# Mutating an antibody Fv against a Bacillus DUF2642 protein

The target is a DUF2642 domain-containing protein from Bacillus.

Target sequence: MEKNYEPRPLTELGDLIGQAILIVCEHGAFEGGLKDISREDIHIEVGEGQVIAVDRSVLDEDLTELYVVEV

Starting Fv, numbered sequentially along each chain: VH: EVQLVQSGAEVKKPGSSVKVSCKASGGTFSDGAISWVRQAPGQGLEWMGGIILIYGIINYAQKFQGRVTITADESTSTAYMELSSLRSEDTAVYYCARSTKDSYWLLASWGQGTLVTVSS VL: NFMLTQPHSVSESPGKTVTISCTRSSGSVSRSSYYWYQQRPGSAPTTVIYRNSERPSGVPDRFSGSIDSSSNSASLTISGLKTEDEADYYCQSYDSSARIHVFGGGTKLTVL

Predicted starting complex, target first:
Amino acid sequence: MEKNYEPRPLTELGDLIGQAILIVCEHGAFEGGLKDISREDIHIEVGEGQVIAVDRSVLDEDLTELYVVEV
Amino acid sequence: EVQLVQSGAEVKKPGSSVKVSCKASGGTFSDGAISWVRQAPGQGLEWMGGIILIYGIINYAQKFQGRVTITADESTSTAYMELSSLRSEDTAVYYCARSTKDSYWLLASWGQGTLVTVSS
Amino acid sequence: NFMLTQPHSVSESPGKTVTISCTRSSGSVSRSSYYWYQQRPGSAPTTVIYRNSERPSGVPDRFSGSIDSSSNSASLTISGLKTEDEADYYCQSYDSSARIHVFGGGTKLTVL
Repeated sequence: MEKNYEPRPLTELGDLIGQAILIVCEHGAFEGGLKDISREDIHIEVGEGQVIAVDRSVLDEDLTELYVVEV
Repeated sequence: EVQLVQSGAEVKKPGSSVKVSCKASGGTFSDGAISWVRQAPGQGLEWMGGIILIYGIINYAQKFQGRVTITADESTSTAYMELSSLRSEDTAVYYCARSTKDSYWLLASWGQGTLVTVSS
Repeated sequence: NFMLTQPHSVSESPGKTVTISCTRSSGSVSRSSYYWYQQRPGSAPTTVIYRNSERPSGVPDRFSGSIDSSSNSASLTISGLKTEDEADYYCQSYDSSARIHVFGGGTKLTVL
């Protein structure tokens, strides 16, 4: 089962709730299901029941890339 | 820390291809990214392309799109850059550089460089 | 898409301070992070500053980095100049919209 990473503009992030995504930024990479977008954070399910919060301010920088993960 | 050792110098004719290797040791190969950067004699650094190893995401600078191919072999901890349709202006030192997973945009470790000379 | 412009050369005497600028052509300098590399003749580059102002282990604290929004530039400052600081210096950033690394043209530092 091969993954394909399709680049998307950060402006499309809100359209991807419920989908598998990859975020690559200056501080690392985060892959998982996009669960929610709040004022302060985005929430990504990275494991079974495990959700991380990524600070939204990182998404306003020129150093952040968004991908949709397709299987 | 991670050491990057590149293949030796090459002399090539115009129109041919070159494939430069970059072997990593002293760290986990797949948890970072490899970039290829060249430097023509007396000139500055020019980014050619790179691969984010764990995801297999490859990007090329527009100038090299269509002529450069970046690959990696995790089993040997080696990345490759192949540049085709060589011209004399491709004469340069070619570097590989590694970013870690904690800082993808920093070129933290550099290979020793590979001189590629393109002459008729 | 943006470019980074550096002075071609700078020179200064031992013990003095030099600042090398890295001017961003479009968009705010504060939207990105900047990385600085030292390259001595015949050698590969090495990192002296990352993320605007951070020093890797082993880099002396006389190397510092900063960003200035009014000039839209990043800067590398080297105080207490030593003859071994004579090298080429490159700034670099990342352009996520183009998915490329961007280098400045490089600056030759001469220590007289």

Every structure and effect described here is predicted, and none rests on a binding measurement.

## VH Ser103 to Asn

VH Ser103, in CDR-H3, only grazes Glu26 in a target loop. With Asn in its place, predicted binding is improved. Asn103 rests against Glu26, and its extra reach may outweigh losses elsewhere: VH Tyr104 leaves target Gly28, and VL Arg51 loses its salt bridge to target Glu26 and its contact with His27. This mutant becomes the parent sequence, the basis for further mutation and comparison.

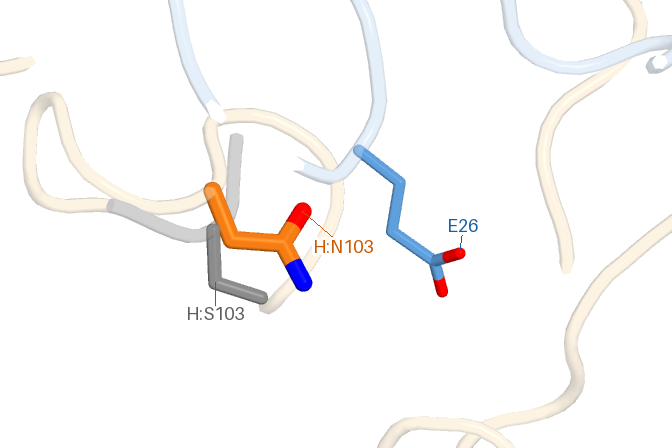
VH Ser103 to Asn beside target Glu26, with the old side chain gray, the new one orange and the target blue. In every panel, a dashed line is a polar contact in that particular model; the text follows the consensus of the predictions, so the two can differ.

## VH Ile57 to Val

VH Ile57, in CDR-H2, lies against the target strand residues Tyr5 and Tyr67. With Val, the Fv is predicted to bind far less avidly, so Ile stays. Val still touches both rings, so the contacts alone do not explain the size of the loss. Being one carbon smaller, it may fill the space less snugly.

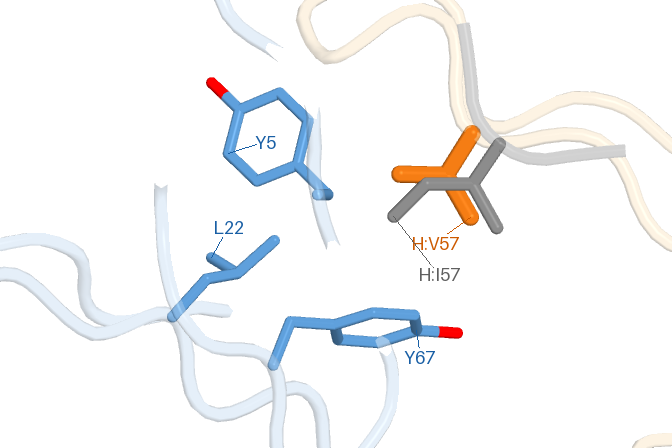
VH Ile57 to Val, with target Tyr5, Leu22 and Tyr67.

## VH Ile52 to Leu

VH Ile52, also in CDR-H2, makes no lasting contact with the target. For the Leu mutant, we would expect weaker binding than for the parent sequence, which is retained. Leu does reach target Val24, but its different branching may fit the binder's own loop less well.

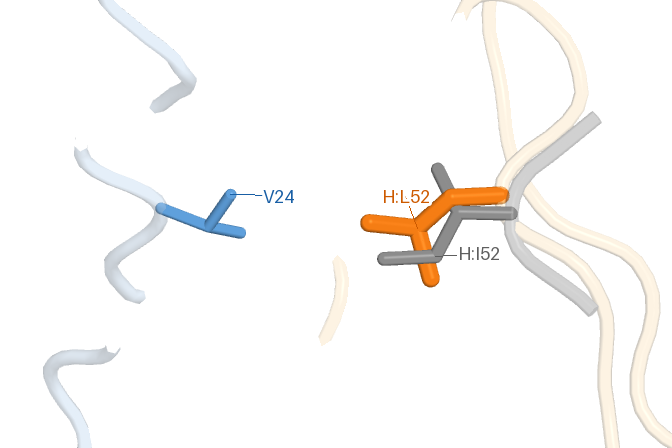
VH Ile52 to Leu, with target Val24.

## VL Ala98 to Leu

VL Ala98 sits in CDR-L3 without engaging the target. The Leu mutant's predicted affinity stays about level with that of the parent sequence, and Ala is kept. Leu finds no stable partner either, which probably explains why its bulk matters little.

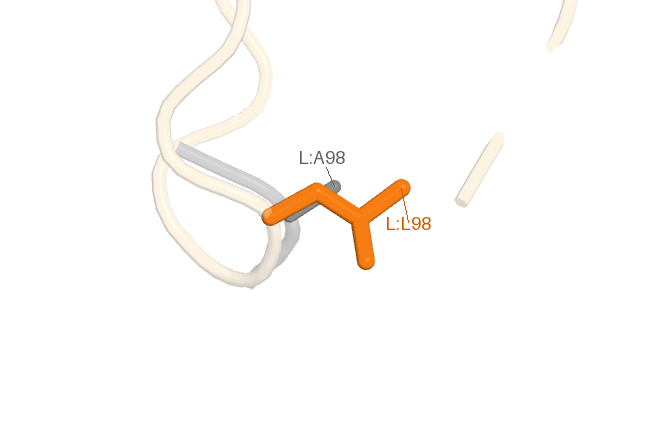
VL Ala98 to Leu, with no target residue near enough to draw.

## VL Tyr94 to Arg

VL Tyr94, in CDR-L3, touches target Leu63 and Glu65 and hydrogen-bonds to the latter. In the model, mutation to Arg seems to help binding, and it joins the parent sequence.

Arg94 forms a salt bridge with Glu65, and VL Arg31 gains one with target Asp60. Positive charge plausibly suits this acidic stretch, although VH Trp105 lets go of target Leu63 and VL Arg24 loses its salt bridge to target Asp62.

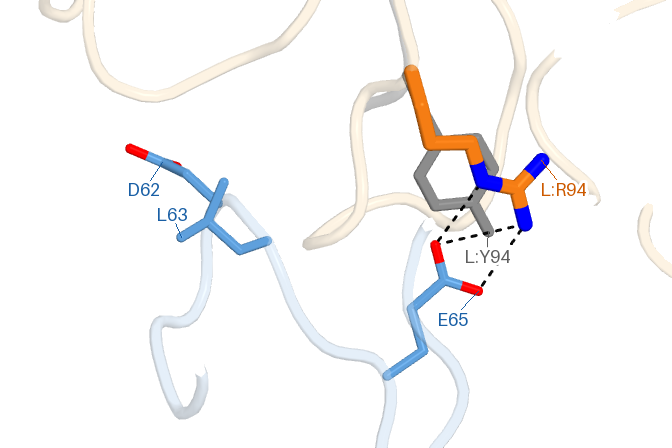
VL Tyr94 to Arg, with target Asp62, Leu63 and Glu65.

## VL Arg31 to Lys

VL Arg31, in CDR-L1, forms salt bridges with target Asp60 and Asp62. In the presence of Lys, computed binding appears essentially unaffected, and Arg remains. Lys pairs only with Asp60, suggesting that a positive charge here may be enough without the full reach of Arg.

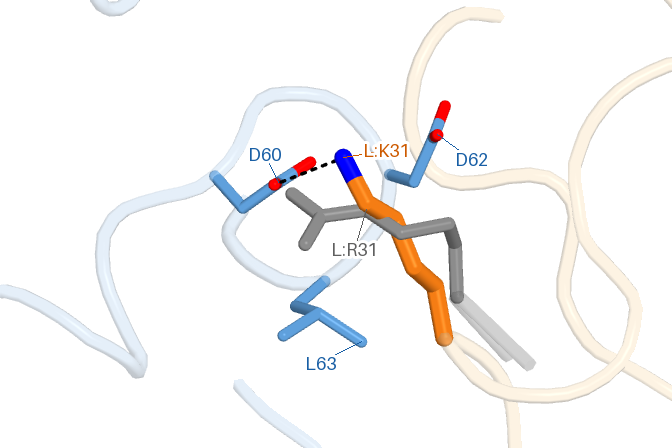
VL Arg31 to Lys, with target Asp60, Asp62 and Leu63.

## VL Arg94 to Trp

This mutation replaces VL Arg94, the salt-bridge partner of target Glu65, with an uncharged ring system. Predicted binding is about unchanged, so the parent sequence keeps Arg.

Trp lies against target Leu63 and Glu65 and hydrogen-bonds to Glu65, while VH Trp105 regains Leu63. Packing and hydrogen bonding can apparently stand in for charge. Tyr made similar contacts, however, so these do not explain why Trp fares better.

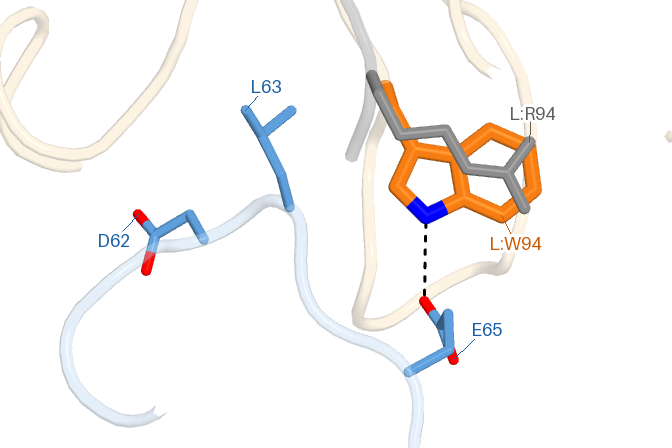
VL Arg94 to Trp, with target Asp62, Leu63 and Glu65.

## VL Tyr35 to His

VL Tyr35, in CDR-L1, hydrogen-bonds to target Glu26. With His, the Fv is expected to bind more avidly, and the mutation is carried forward.

His35 itself has no persistent target contact. VH Trp105 recovers its packing and backbone hydrogen bond with target Leu63, and VL Arg31 trades its salt bridge with target Asp60 for a bond to that residue's backbone. The smaller ring may let neighboring loops settle, but the same shifts accompanied VL Trp94 without a net gain, so the cause is uncertain.

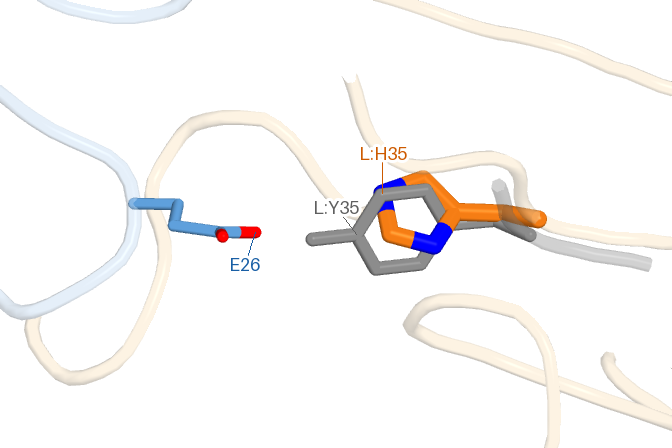
VL Tyr35 to His, with target Glu26.

## VH Asp102 to Ser

VH Asp102, in CDR-H3, only brushes target Glu26, His27 and Gly28. For the Ser mutant, we would expect binding on par with the parent sequence, which stays as it is. Ser is just as loosely engaged, so the position is probably too peripheral for its charge to count.

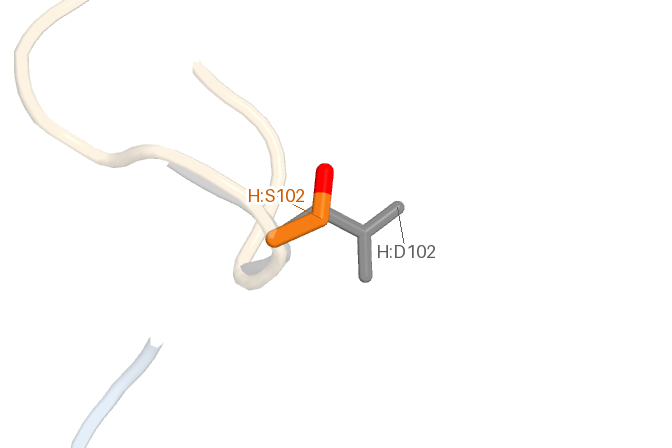
VH Asp102 to Ser, with no target residue near enough to draw.

## VL Arg99 to Lys

VL Arg99, in CDR-L3, lies against target Pro7, Glu65 and Tyr67. It forms a salt bridge with Glu65 and hydrogen-bonds to Tyr67 and the backbones of target Arg8 and Leu66. The Lys mutant's predicted affinity sinks below that of the parent sequence, so Arg is retained.

Lys still touches Glu65 and Tyr67 but makes none of those polar bonds. The site seems to need the branched guanidinium group of Arg, which can serve several acceptors at once.

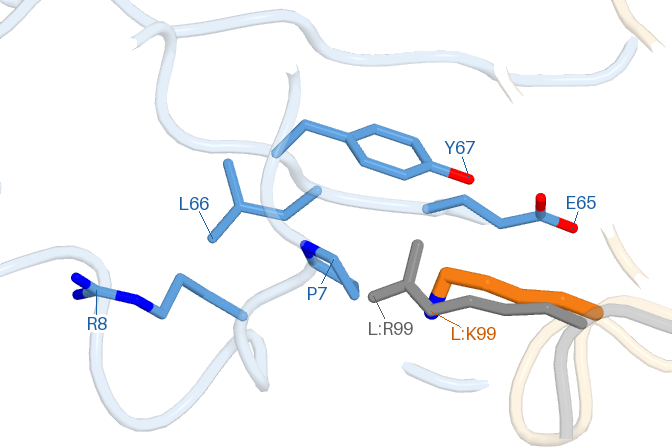
VL Arg99 to Lys, with target Pro7, Arg8, Glu65, Leu66 and Tyr67.

## VL Arg94 to Asn

Here VL Arg94, paired with target Glu65, gives way to a short, neutral amide. The mutation seems to hurt modelled binding severely and is dropped. Asn scarcely reaches Glu65, and VL Ser96 also loses its hydrogen bond to that residue. Since uncharged Trp was tolerated, lost reach is a likelier cause than lost charge alone.

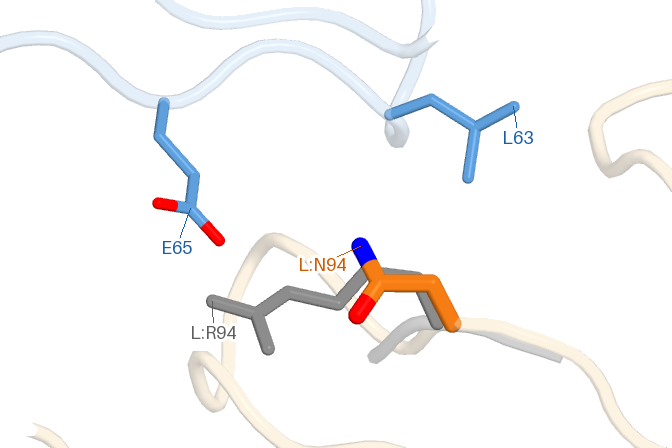
VL Arg94 to Asn, with target Leu63 and Glu65.

## VL Ser96 to Trp

VL Ser96, in CDR-L3, nestles against target Leu63 and Glu65 and hydrogen-bonds to Glu65. In the presence of Trp, predicted binding appears greatly diminished, and Ser stays.

Trp spreads over target Cys25, Glu26 and Asp62 through Glu65, bonding to the Asp62 backbone. However, the hydrogen bond to Glu65 disappears, VH Trp105 loses Leu63 and VH Asn103 loses Glu26. The large ring probably gains its contacts by crowding out CDR-H3.

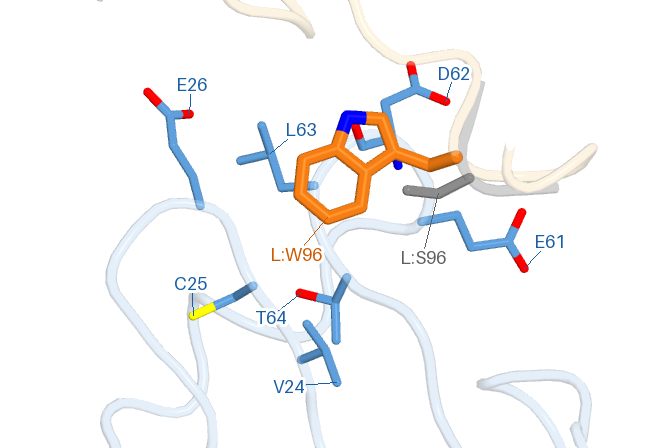
VL Ser96 to Trp, with target Val24 through Glu26 and Glu61 through Thr64.

## VH Trp105 to Leu

VH Trp105, in CDR-H3, spans target Val24, Cys25, Glu26, Leu63 and Glu65 and hydrogen-bonds to the Leu63 backbone. Computed binding is impaired in the Leu mutant, which is set aside. Leu keeps only Glu26 and Leu63, and neighboring VH Asn103 and Tyr104 lose contacts too. The breadth of the indole and its NH donor both likely matter.

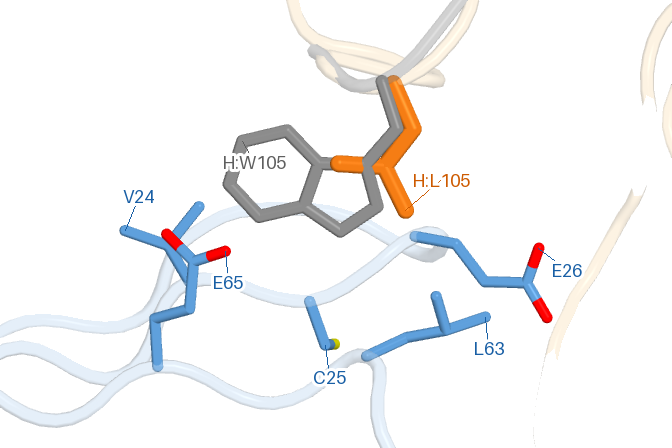
VH Trp105 to Leu, with target Val24, Cys25, Glu26, Leu63 and Glu65.

## VH Ile57 to Glu

This mutation puts a carboxylate where VH Ile57 meets target Tyr5 and Tyr67. With Glu, the Fv is predicted to bind far less avidly, so Ile again stays. Glu touches Tyr67 but loses Tyr5, and partly burying its charge is probably costly. Together with Val, it suggests that both size and hydrophobicity matter here.

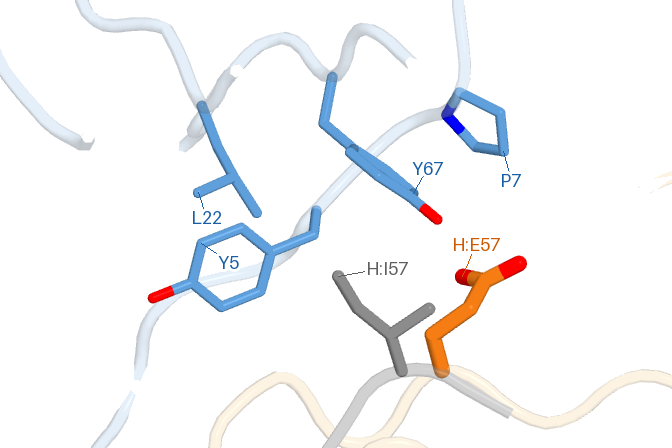
VH Ile57 to Glu, with target Tyr5, Pro7, Leu22 and Tyr67.

## VH Asn103 to Asp

VH Asn103 rests against target Glu26, and Asp offers nearly the same shape with a negative charge. We would expect this mutant to bind more weakly than the parent sequence, which keeps Asn. Asp makes only glancing contact with Glu26, probably because the two carboxylates repel.

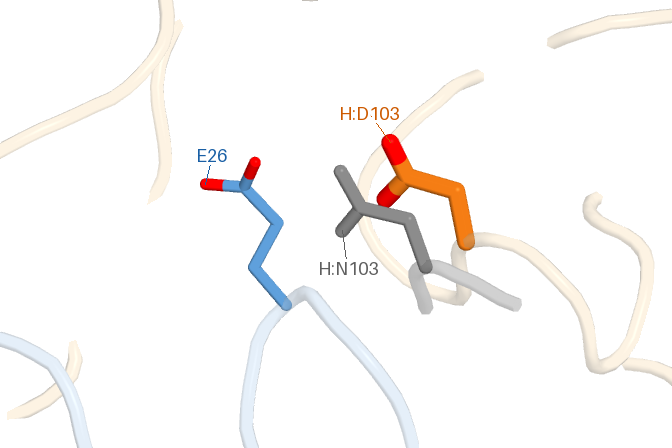
VH Asn103 to Asp, with target Glu26.

## VH Ser103 to Asn with VL Tyr35 to His and Tyr94 to Arg

The best design combines these three mutations. It is predicted to bind far better than the starting Fv, and its interface is modelled with confidence.

Final sequence: VH: EVQLVQSGAEVKKPGSSVKVSCKASGGTFSDGAISWVRQAPGQGLEWMGGIILIYGIINYAQKFQGRVTITADESTSTAYMELSSLRSEDTAVYYCARSTKDNYWLLASWGQGTLVTVSS VL: NFMLTQPHSVSESPGKTVTISCTRSSGSVSRSSYHWYQQRPGSAPTTVIYRNSERPSGVPDRFSGSIDSSSNSASLTISGLKTEDEADYYCQSRDSSARIHVFGGGTKLTVL

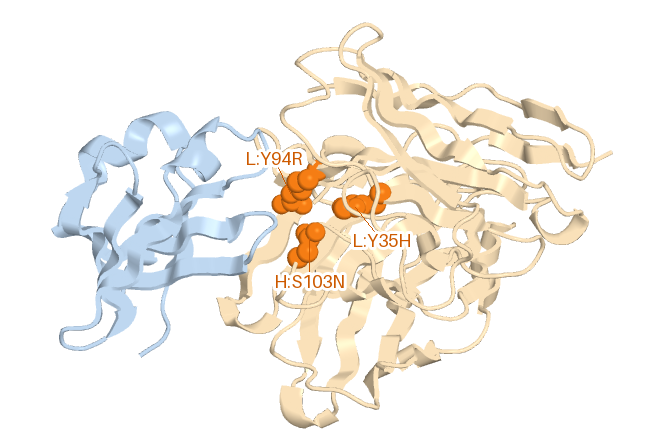
The final complex, with the target pale blue, the binder pale orange and the mutated side chains as orange spheres.

The predictions favor a binder that meets the target's acidic Asp60, Asp62 and Glu65 with long hydrogen-bond donors: Arg at VL 99, Arg or Trp at VL 94, and Arg or Lys at VL 31. Near target Glu26, they prefer neutral Asn at VH 103 and His over Tyr at VL 35. For packing, they favor Trp at VH 105 across target Val24 and Leu63, a small Ser at VL 96 that probably leaves it room, and Ile at VH 57 against target Tyr5 and Tyr67.

They disfavor acidic side chains at VH 57 and 103, smaller ones at VH 57 and 105, Leu at VH 52, a short amide at VL 94, Lys at VL 99 and a bulky ring at VL 96.